User: My target is a DUF1275 domain-containing protein from the fungal group leotiomyceta, and my binder is a nanobody. What site does it cover?

Target sequence: MRDESHLRNILLPHKCHLMASRLSHLGDAISLLIAGLYTVAGQAHFTDRLTPDLASNIETMTQNTYVAFGGLGMNYAPFKQFLGAFDLGAAILLWRRPTRRAGLLTAVIGFGGGLYGQISTGKDITQVAAFLGLALVGLLCSR

Starting nanobody: EVQLVESGGGVVQPGGSLRLSCVASRILFSLIAMAWYRQTPGNQRDWLATIASDGKAAYADSVKGRFTVSRDNAKNTVYLQMNSLRPEDTALYYCRDQNDGYWGQGTLVTVSS

In silico complex, binder last:
Amino acid sequence: MRDESHLRNILLPHKCHLMASRLSHLGDAISLLIAGLYTVAGQAHFTDRLTPDLASNIETMTQNTYVAFGGLGMNYAPFKQFLGAFDLGAAILLWRRPTRRAGLLTAVIGFGGGLYGQISTGKDITQVAAFLGLALVGLLCSR
Amino acid sequence: EVQLVESGGGVVQPGGSLRLSCVASRILFSLIAMAWYRQTPGNQRDWLATIASDGKAAYADSVKGRFTVSRDNAKNTVYLQMNSLRPEDTALYYCRDQNDGYWGQGTLVTVSS
Repeated sequence: MRDESHLRNILLPHKCHLMASRLSHLGDAISLLIAGLYTVAGQAHFTDRLTPDLASNIETMTQNTYVAFGGLGMNYAPFKQFLGAFDLGAAILLWRRPTRRAGLLTAVIGFGGGLYGQISTGKDITQVAAFLGLALVGLLCSR
Repeated sequence: EVQLVESGGGVVQPGGSLRLSCVASRILFSLIAMAWYRQTPGNQRDWLATIASDGKAAYADSVKGRFTVSRDNAKNTVYLQMNSLRPEDTALYYCRDQNDGYWGQGTLVTVSS
């Protein structure tokens, strides 16, 4: 009667549920790590009081990104503020569970843009490429 | 190790022009971004302009339209053309390797009548 379909329904959802649960936990862990990174980087666009060495490095990266993208037609000061708001916005999206997938997509865009900026300026791409890969894995795990 | 040598600084009258040069002792110069900064006494170094390896350039808001950065990859040299100079442009001018953060020793520009 319905016993074979019942067992299939029980077994298939259970295995899918266990796999989805482990992938979801991994996606959550990746999202929180990236949220922390974007929070620290985002505040460094606006102040050097908390992380002065990072703020100096972020300023250099911002100048290089500004060149690589033609400033998106902005003057430098608004462009810097835009990047800071982008980073903090991505962090907020990643921090909240309902918006994590959007946050991961935003992070892929941010790391992708950063990768292009570093290639254009000849800077070592290893760290940015690793974070882009991590964001992509997180995005896959959040499906 | 990277060595950067700026030159071309001097004394110029307001409204005048000056061209700075920076020669880099670096392999793969054609792959890196270079920048110009300036510093007045008691202040931090201010970013002026960055030029990417492909010749794209961007400028700080305070010098946009007056300063032009360029590069000659065959000579490992980056230039800063400064026009319509003002007394406020008086500073020590540095070039910088934007990839590795090396600085030159600086060249002094004085805008005074």

Expert: The site is mostly helical, with adjoining loops. All structures and binding outcomes here come from computation, not measurement. Numbering runs sequentially along each chain, without an antibody scheme.

The binder's Trp47, Ala58, Asp61 and Lys64 meet a target patch around Tyr66, Asn75 and Tyr76. Its CDR3 loop hydrogen-bonds to target Thr60, Gln63, Asn64 and Lys123, while CDR1 rests against target Thr121.

User: What does the binder edit Ala52His do?

Expert: Ala52, in CDR2, grazes target Val67 and Ser120. With histidine, predicted affinity falls, so the starting design remains the reference, meaning the best so far. The variant has no reliable modelled placement. The loop as it stands may not accommodate the ring, but no contacts confirm that.

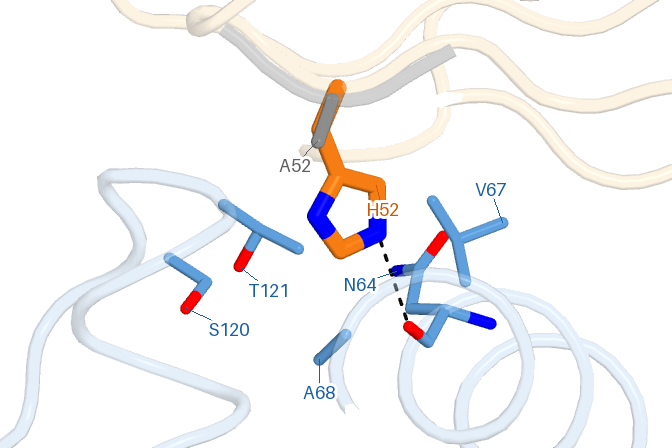
Ala52His near target Val67, Ala68 and Ser120, with the old side chain gray, the new one orange and target residues blue. The close-ups each come from a single predicted structure, whose polar contacts are dashed; the text goes by what most predictions agree on, which may be fewer bonds.

User: How about Leu31Ser + Gln98Leu?

Expert: Leu31 in CDR1 brushes target Thr121 and Gly122, and Gln98 in CDR3 hydrogen-bonds to target Gln63 and Asn64. The predicted effect is negative, and the binding geometry is uncertain. Leucine's side chain cannot form hydrogen bonds, a plausible cause, although Ser31 may contribute.

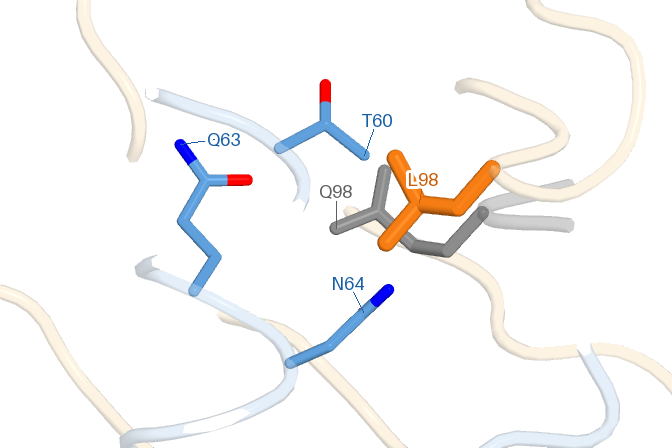
Gln98Leu beside target Thr60, Gln63 and Asn64.

User: And Leu31Met + Ala52Gly + Tyr59Trp?

Expert: All three old residues make only light contact, Tyr59 of CDR2 with target Tyr66 and Tyr76. Predicted affinity is essentially unchanged, and the reference stays. Met31 now skims target Gly122 and Lys123, Gly52 target Thr121, and Trp59 target Tyr66. Exchanging one marginal contact for another probably matters little.

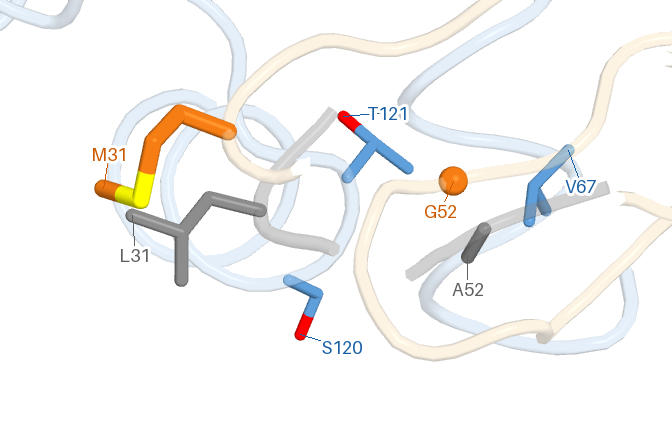
Leu31Met and Ala52Gly with target Val67, Ser120 and Thr121.

User: What happens with Thr50Arg + Tyr59Ile?

Expert: Thr50 in CDR2 sits against target Val67, while Tyr59 lies at the edge of the two target tyrosines. Predicted affinity falls sharply, and no dependable complex emerges. A long, charged arginine may fit poorly against a nonpolar valine, though its effect cannot be separated from that of Ile59.

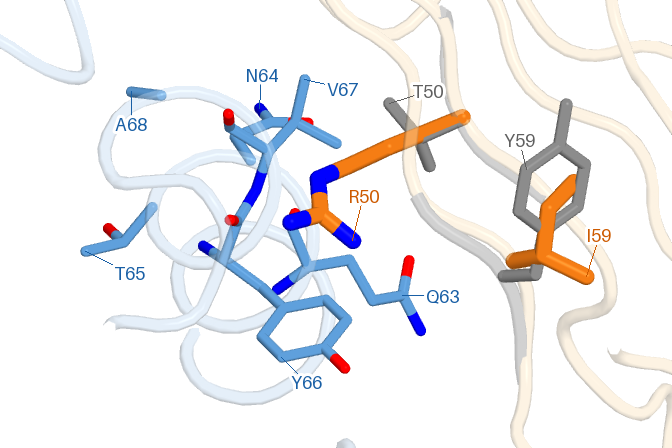
Thr50Arg + Tyr59Ile laid onto the reference's pose, near target Gln63, Tyr66 and Val67.

User: What about Ala33Gln?

Expert: Ala33 in CDR1 rests on target Thr121, and their backbones share a hydrogen bond. Predicted affinity rises, making this variant the reference. Gln33 lies against both Asn64 and Thr121 of the target, so its longer side chain seems to bridge two parts of the site. That apparently outweighs losing the backbone bond and another between binder Asn99 and target Lys123.

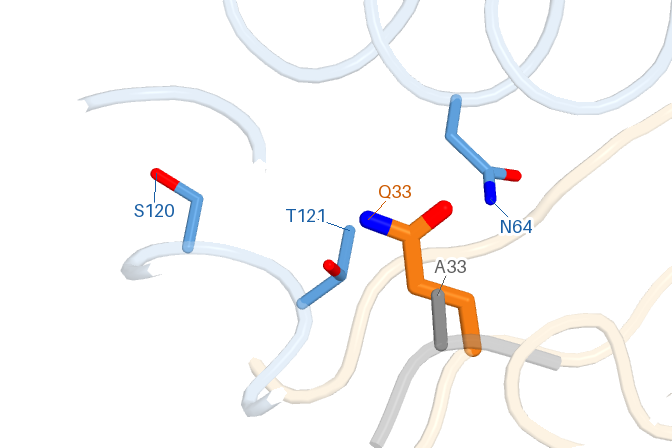
Ala33Gln among target Asn64, Ser120 and Thr121.

User: How does Gln33Leu + Tyr59Leu + Gln98Lys fare?

Expert: Gln33 forms that bridge, Tyr59 grazes the target tyrosines, and Gln98 bonds to target Gln63 and Asn64. The predicted effect is strongly negative, with no trustworthy placement. Lysine's side chain donates hydrogen bonds but cannot accept them as glutamine's does. Position 98 is again a suspect, though three edits share the result.

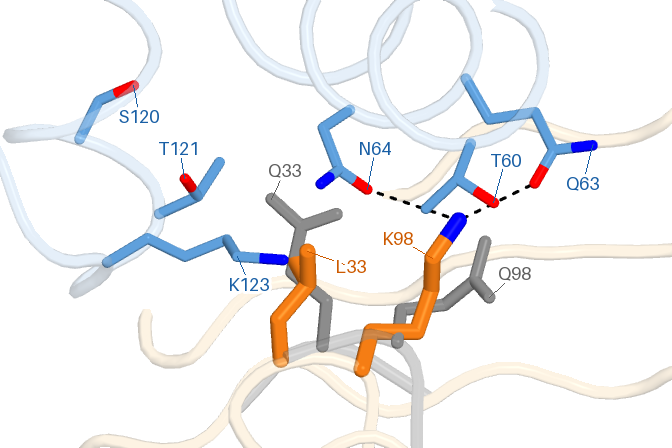
Gln98Lys and Gln33Leu near target Gln63, Asn64 and Thr121.

User: What comes of Ala52Tyr + Arg96Leu + Asn99Phe?

Expert: Ala52 lightly contacts target Val67. In CDR3, Arg96 hydrogen-bonds to target Thr60, and Asn99 now to the backbone of target Thr121. Predicted affinity falls steeply, leaving the complex poorly defined. Replacing two polar partners with hydrophobic ones probably costs those bonds, and tyrosine may add crowding.

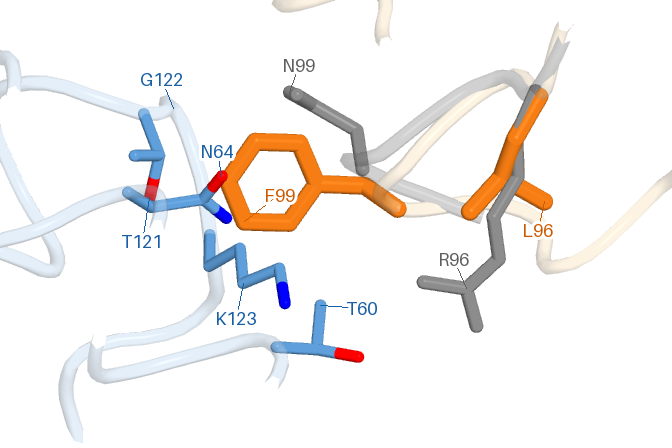
Asn99Phe and Arg96Leu laid onto the reference's pose, with target Thr60, Thr121 and Lys123.

User: And Gln33Phe + Tyr59Thr + Arg96Lys?

Expert: Gln33 lies on target Asn64 and Thr121, Tyr59 is peripheral, and Arg96 bonds to target Thr60. The predicted effect is neutral, so the reference holds. Phe33 covers the same pair, Thr59 brushes target Tyr66, and Lys96 keeps the bond. Binder Gln98 gains packing against target Thr60, while binder Trp47 loses it against target Tyr66. Preserving reach at 33 and a positively charged donor at 96 may be enough.

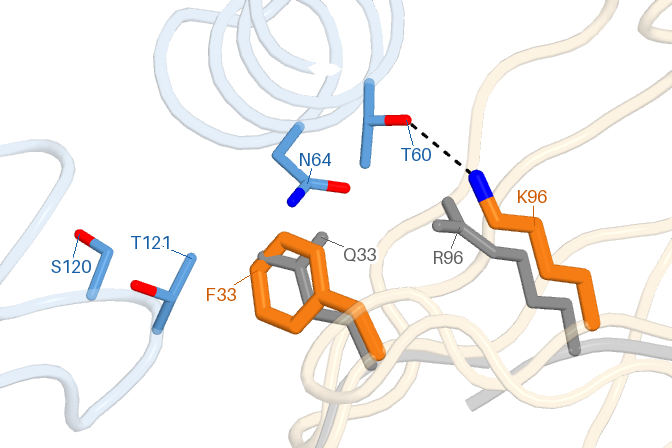
Gln33Phe and Arg96Lys with target Thr60, Asn64 and Thr121.

User: What does Gln33Leu + Thr50Val + Arg96Lys give?

Expert: Gln33 spans target Asn64 and Thr121, Thr50 meets target Val67, and Arg96 bonds to target Thr60. Predicted affinity stays about level, and the edits are not kept. Each replacement retains those contacts, and Leu33 adds target Lys123. Binder Trp47 loses its packing with target Tyr66, and binder Asn99 its bond to target Thr121. Valine probably fits because it matches threonine's shape. Tolerance of Leu33 here also points toward Lys98 or Leu59 in the earlier fall.

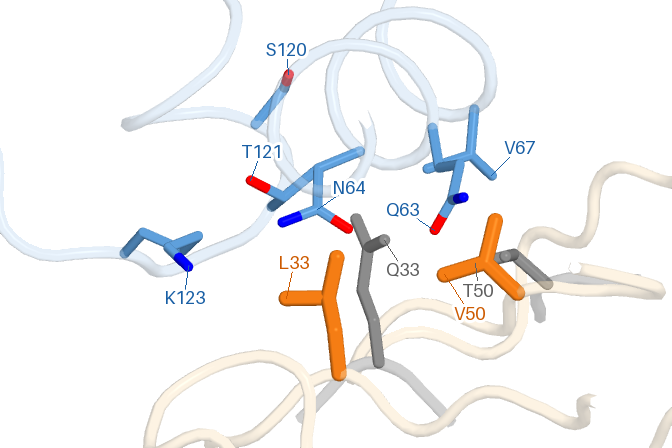
Gln33Leu and Thr50Val near target Asn64, Val67, Thr121 and Lys123.

User: How about Lys56Asp + Tyr59Trp + Gln98Tyr?

Expert: Lys56 in CDR2 skims target Val67 and Ala68, Tyr59 skims the target tyrosines, and Gln98 bonds to target Gln63 and Asn64. There is a large fall in predicted affinity, and the binder's position is unresolved. Trp59 appeared in a neutral variant, so the bulky ring at 98 or the charge reversal at 56 is the likelier cause.

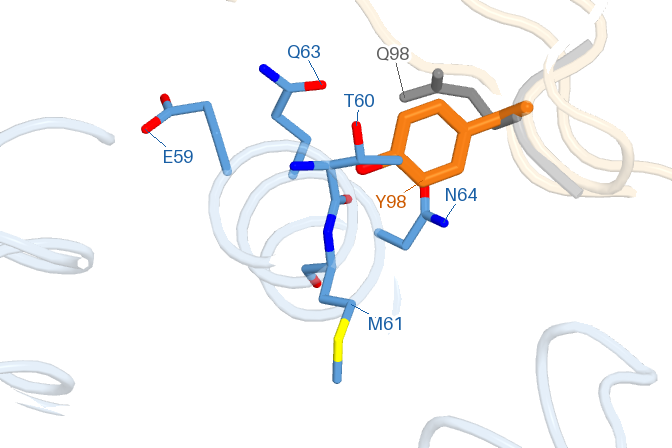
Gln98Tyr laid onto the reference's pose, beside target Thr60, Gln63 and Asn64.

User: What happens with Ala52His + Ser53Arg?

Expert: Ala52 just reaches target Val67, and its CDR2 neighbour Ser53 has no consistent contact. The predicted effect is positive, and this becomes the reference. His52 nestles against target Val67 and Ala68 and hydrogen-bonds to both the side chain and backbone of target Ser120. Arg53 bonds to the backbone of target Ile119 and Ser120. Binder Gln33 trades its packing on target Asn64 for a bond to the backbone of target Thr121.

Arginine suits the exposed carbonyls at a helix end. Since His52 alone lowers predicted affinity, Arg53 may anchor the loop where histidine can fit. An edit's value can depend on its neighbours.

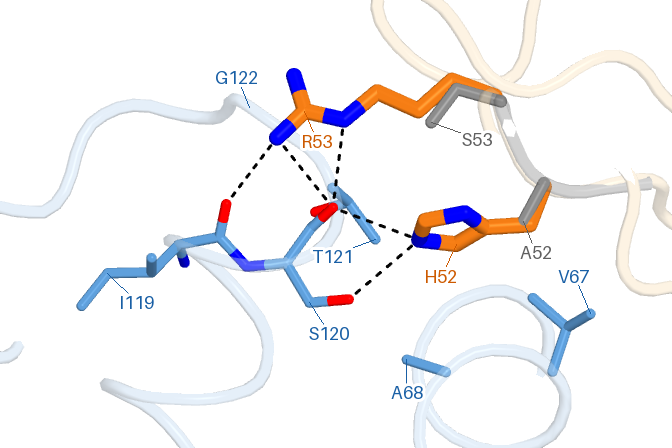
Ala52His + Ser53Arg with target Val67, Ala68, Ile119 and Ser120.

User: And Leu31Gly + Asp54Asn + Asp100Asn?

Expert: Leu31 grazes target Thr121, while Asp54 in CDR2 and Asp100 in CDR3 have no regular partner on the target. Predicted affinity rises, and all three edits join the reference. Their own contacts are unchanged, but binder Arg53 now also leans on target Thr121. Contacts explain little here; a more flexible CDR1 or the removal of two negative charges might help.

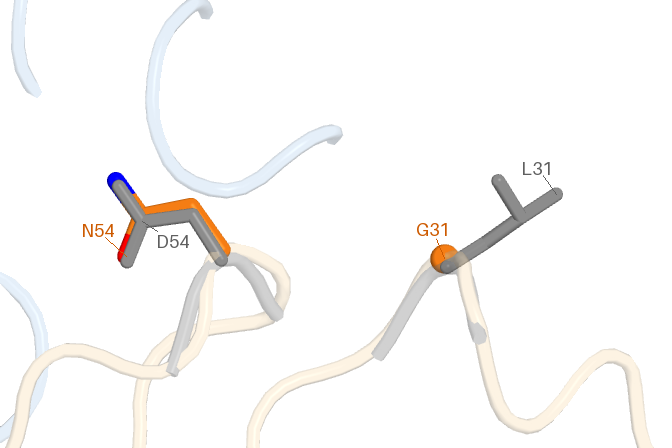
Leu31Gly and Asp54Asn, with no target residue close enough to be drawn.

User: What about Gly31His + Gln33Asn + Asn99Thr?

Expert: All three old residues meet target Thr121: Gly31 faintly, Gln33 through packing and a bond to its backbone, and Asn99 through another such bond. The predicted effect is negative. His31 remains marginal, and Thr99 keeps its bond, adding packing there and a bond to target Lys123. Asn33, however, switches to bonding target Asn64, and binder Arg53 stops resting on target Thr121. The shorter amide at 33 may loosen the hold on that threonine, though no edit is isolated.

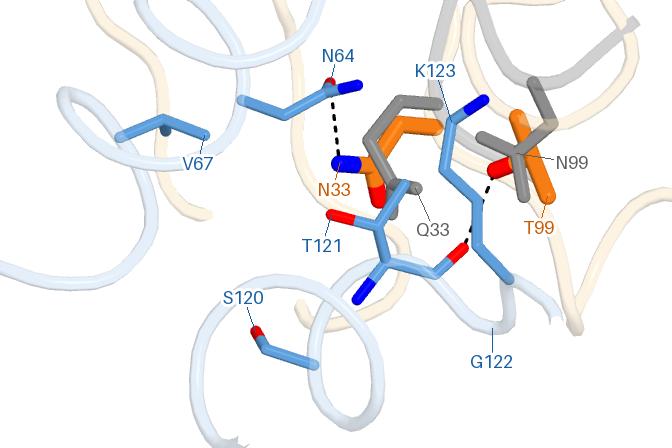
Asn99Thr and Gln33Asn near target Asn64, Thr121 and Lys123.

User: How does Leu28Asp + His52Ala + Arg53Lys fare?

Expert: Leu28 in CDR1 makes no lasting contact. His52 engages target Val67, Ala68 and Ser120, and Arg53 target Ile119 through Thr121. Predicted affinity falls a long way. Asp28 still has no partner, Ala52 merely brushes target Val67, and Lys53 only skims target Ser120 and Gly122. Hydrogen bonds rearrange at binder Gln33, Lys56 and Gln98, apparently without compensating for the lost grip at 52 and 53. Positive charge alone seems insufficient here.

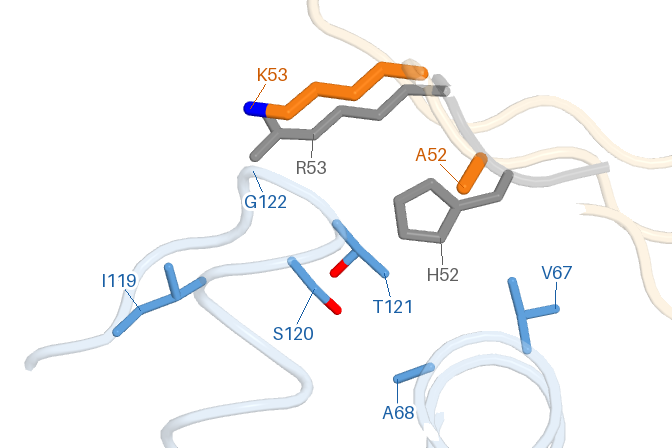
Arg53Lys and His52Ala with target Val67, Ala68, Ile119 and Ser120.

User: What does Arg53Gln + Tyr59Lys do?

Expert: Arg53 bonds to the target backbone at Ile119 and Ser120 and leans on Thr121, while Tyr59 grazes the target tyrosines. The predicted effect is heavily negative, with no credible docked arrangement. Shorter, neutral glutamine probably cannot reproduce arginine's bonds, although Lys59 could also hurt.

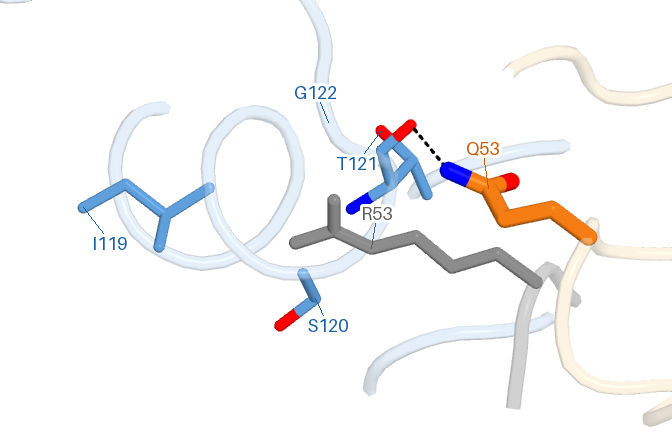
Arg53Gln beside target Ile119, Ser120, Thr121 and Gly122.

User: And Gln33Ser + Arg53Ser + Gln98Tyr?

Expert: Gln33 holds target Thr121, Arg53 the target helix end around Ser120, and Gln98 target Gln63 and Asn64. Predicted affinity falls greatly, and the binder cannot be placed with confidence. The serines are probably too short and tyrosine too bulky, but their shares are unknown.

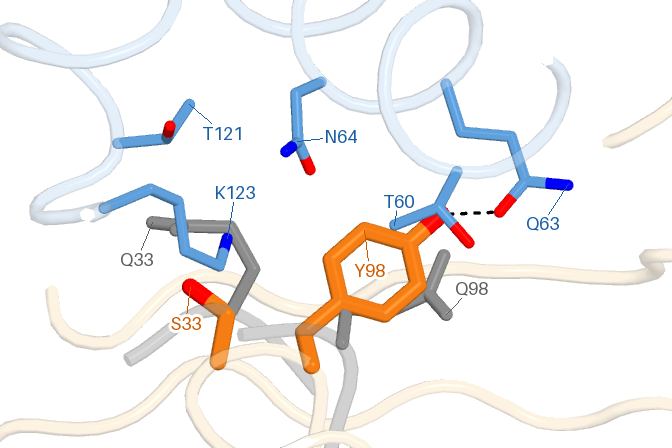
Gln98Tyr and Gln33Ser near target Gln63, Asn64 and Thr121.

User: Which design is best overall?

Expert: The one carrying Leu31Gly + Ala33Gln + Ala52His + Ser53Arg + Asp54Asn + Asp100Asn. Its predicted affinity is far above the starting design's, and its interface is modelled with moderate confidence.

Final nanobody: EVQLVESGGGVVQPGGSLRLSCVASRILFSGIQMAWYRQTPGNQRDWLATIHRNGKAAYADSVKGRFTVSRDNAKNTVYLQMNSLRPEDTALYYCRDQNNGYWGQGTLVTVSS

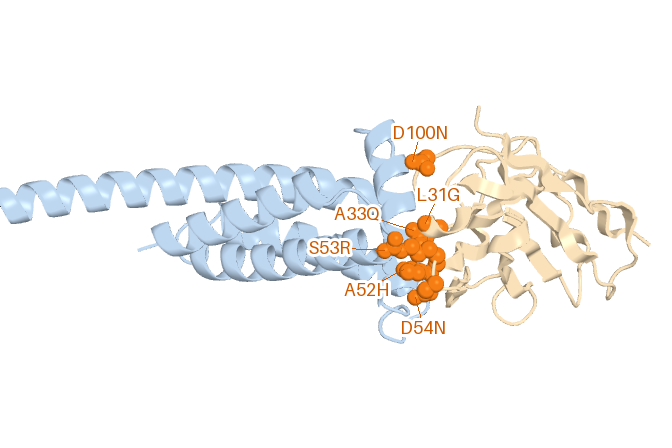
The whole final complex, with the target pale blue, the binder pale orange and side chains that differ from the start as orange spheres.

User: What does this target want from a binder?

Expert: The predictions favor hydrogen-bond donors that reach the target backbone from Ile119 to Thr121. Binder His52 and Arg53 supply them as a pair, supported by Gln33 and Asn99. Reach appears useful at binder position 33, where leucine and phenylalanine are tolerated in combinations tried before that pair is added. Gly31, Asn54 and Asn100 are favored as a group.

Elsewhere on the binder, they favor a compact residue at 50 against target Val67, arginine or lysine at 96 for target Thr60, and glutamine at 98 for target Gln63 and Asn64. Binder Tyr37, Gln44, Trp47, Ala58, Asp61 and Lys64 also carry modelled contacts, but no variant tests them.

The predictions disfavor replacing binder Arg53 or Gln98, putting arginine at 50, and making 96 and 99 hydrophobic, though these warnings all rest on combined edits. They also disfavor introducing His52 on its own.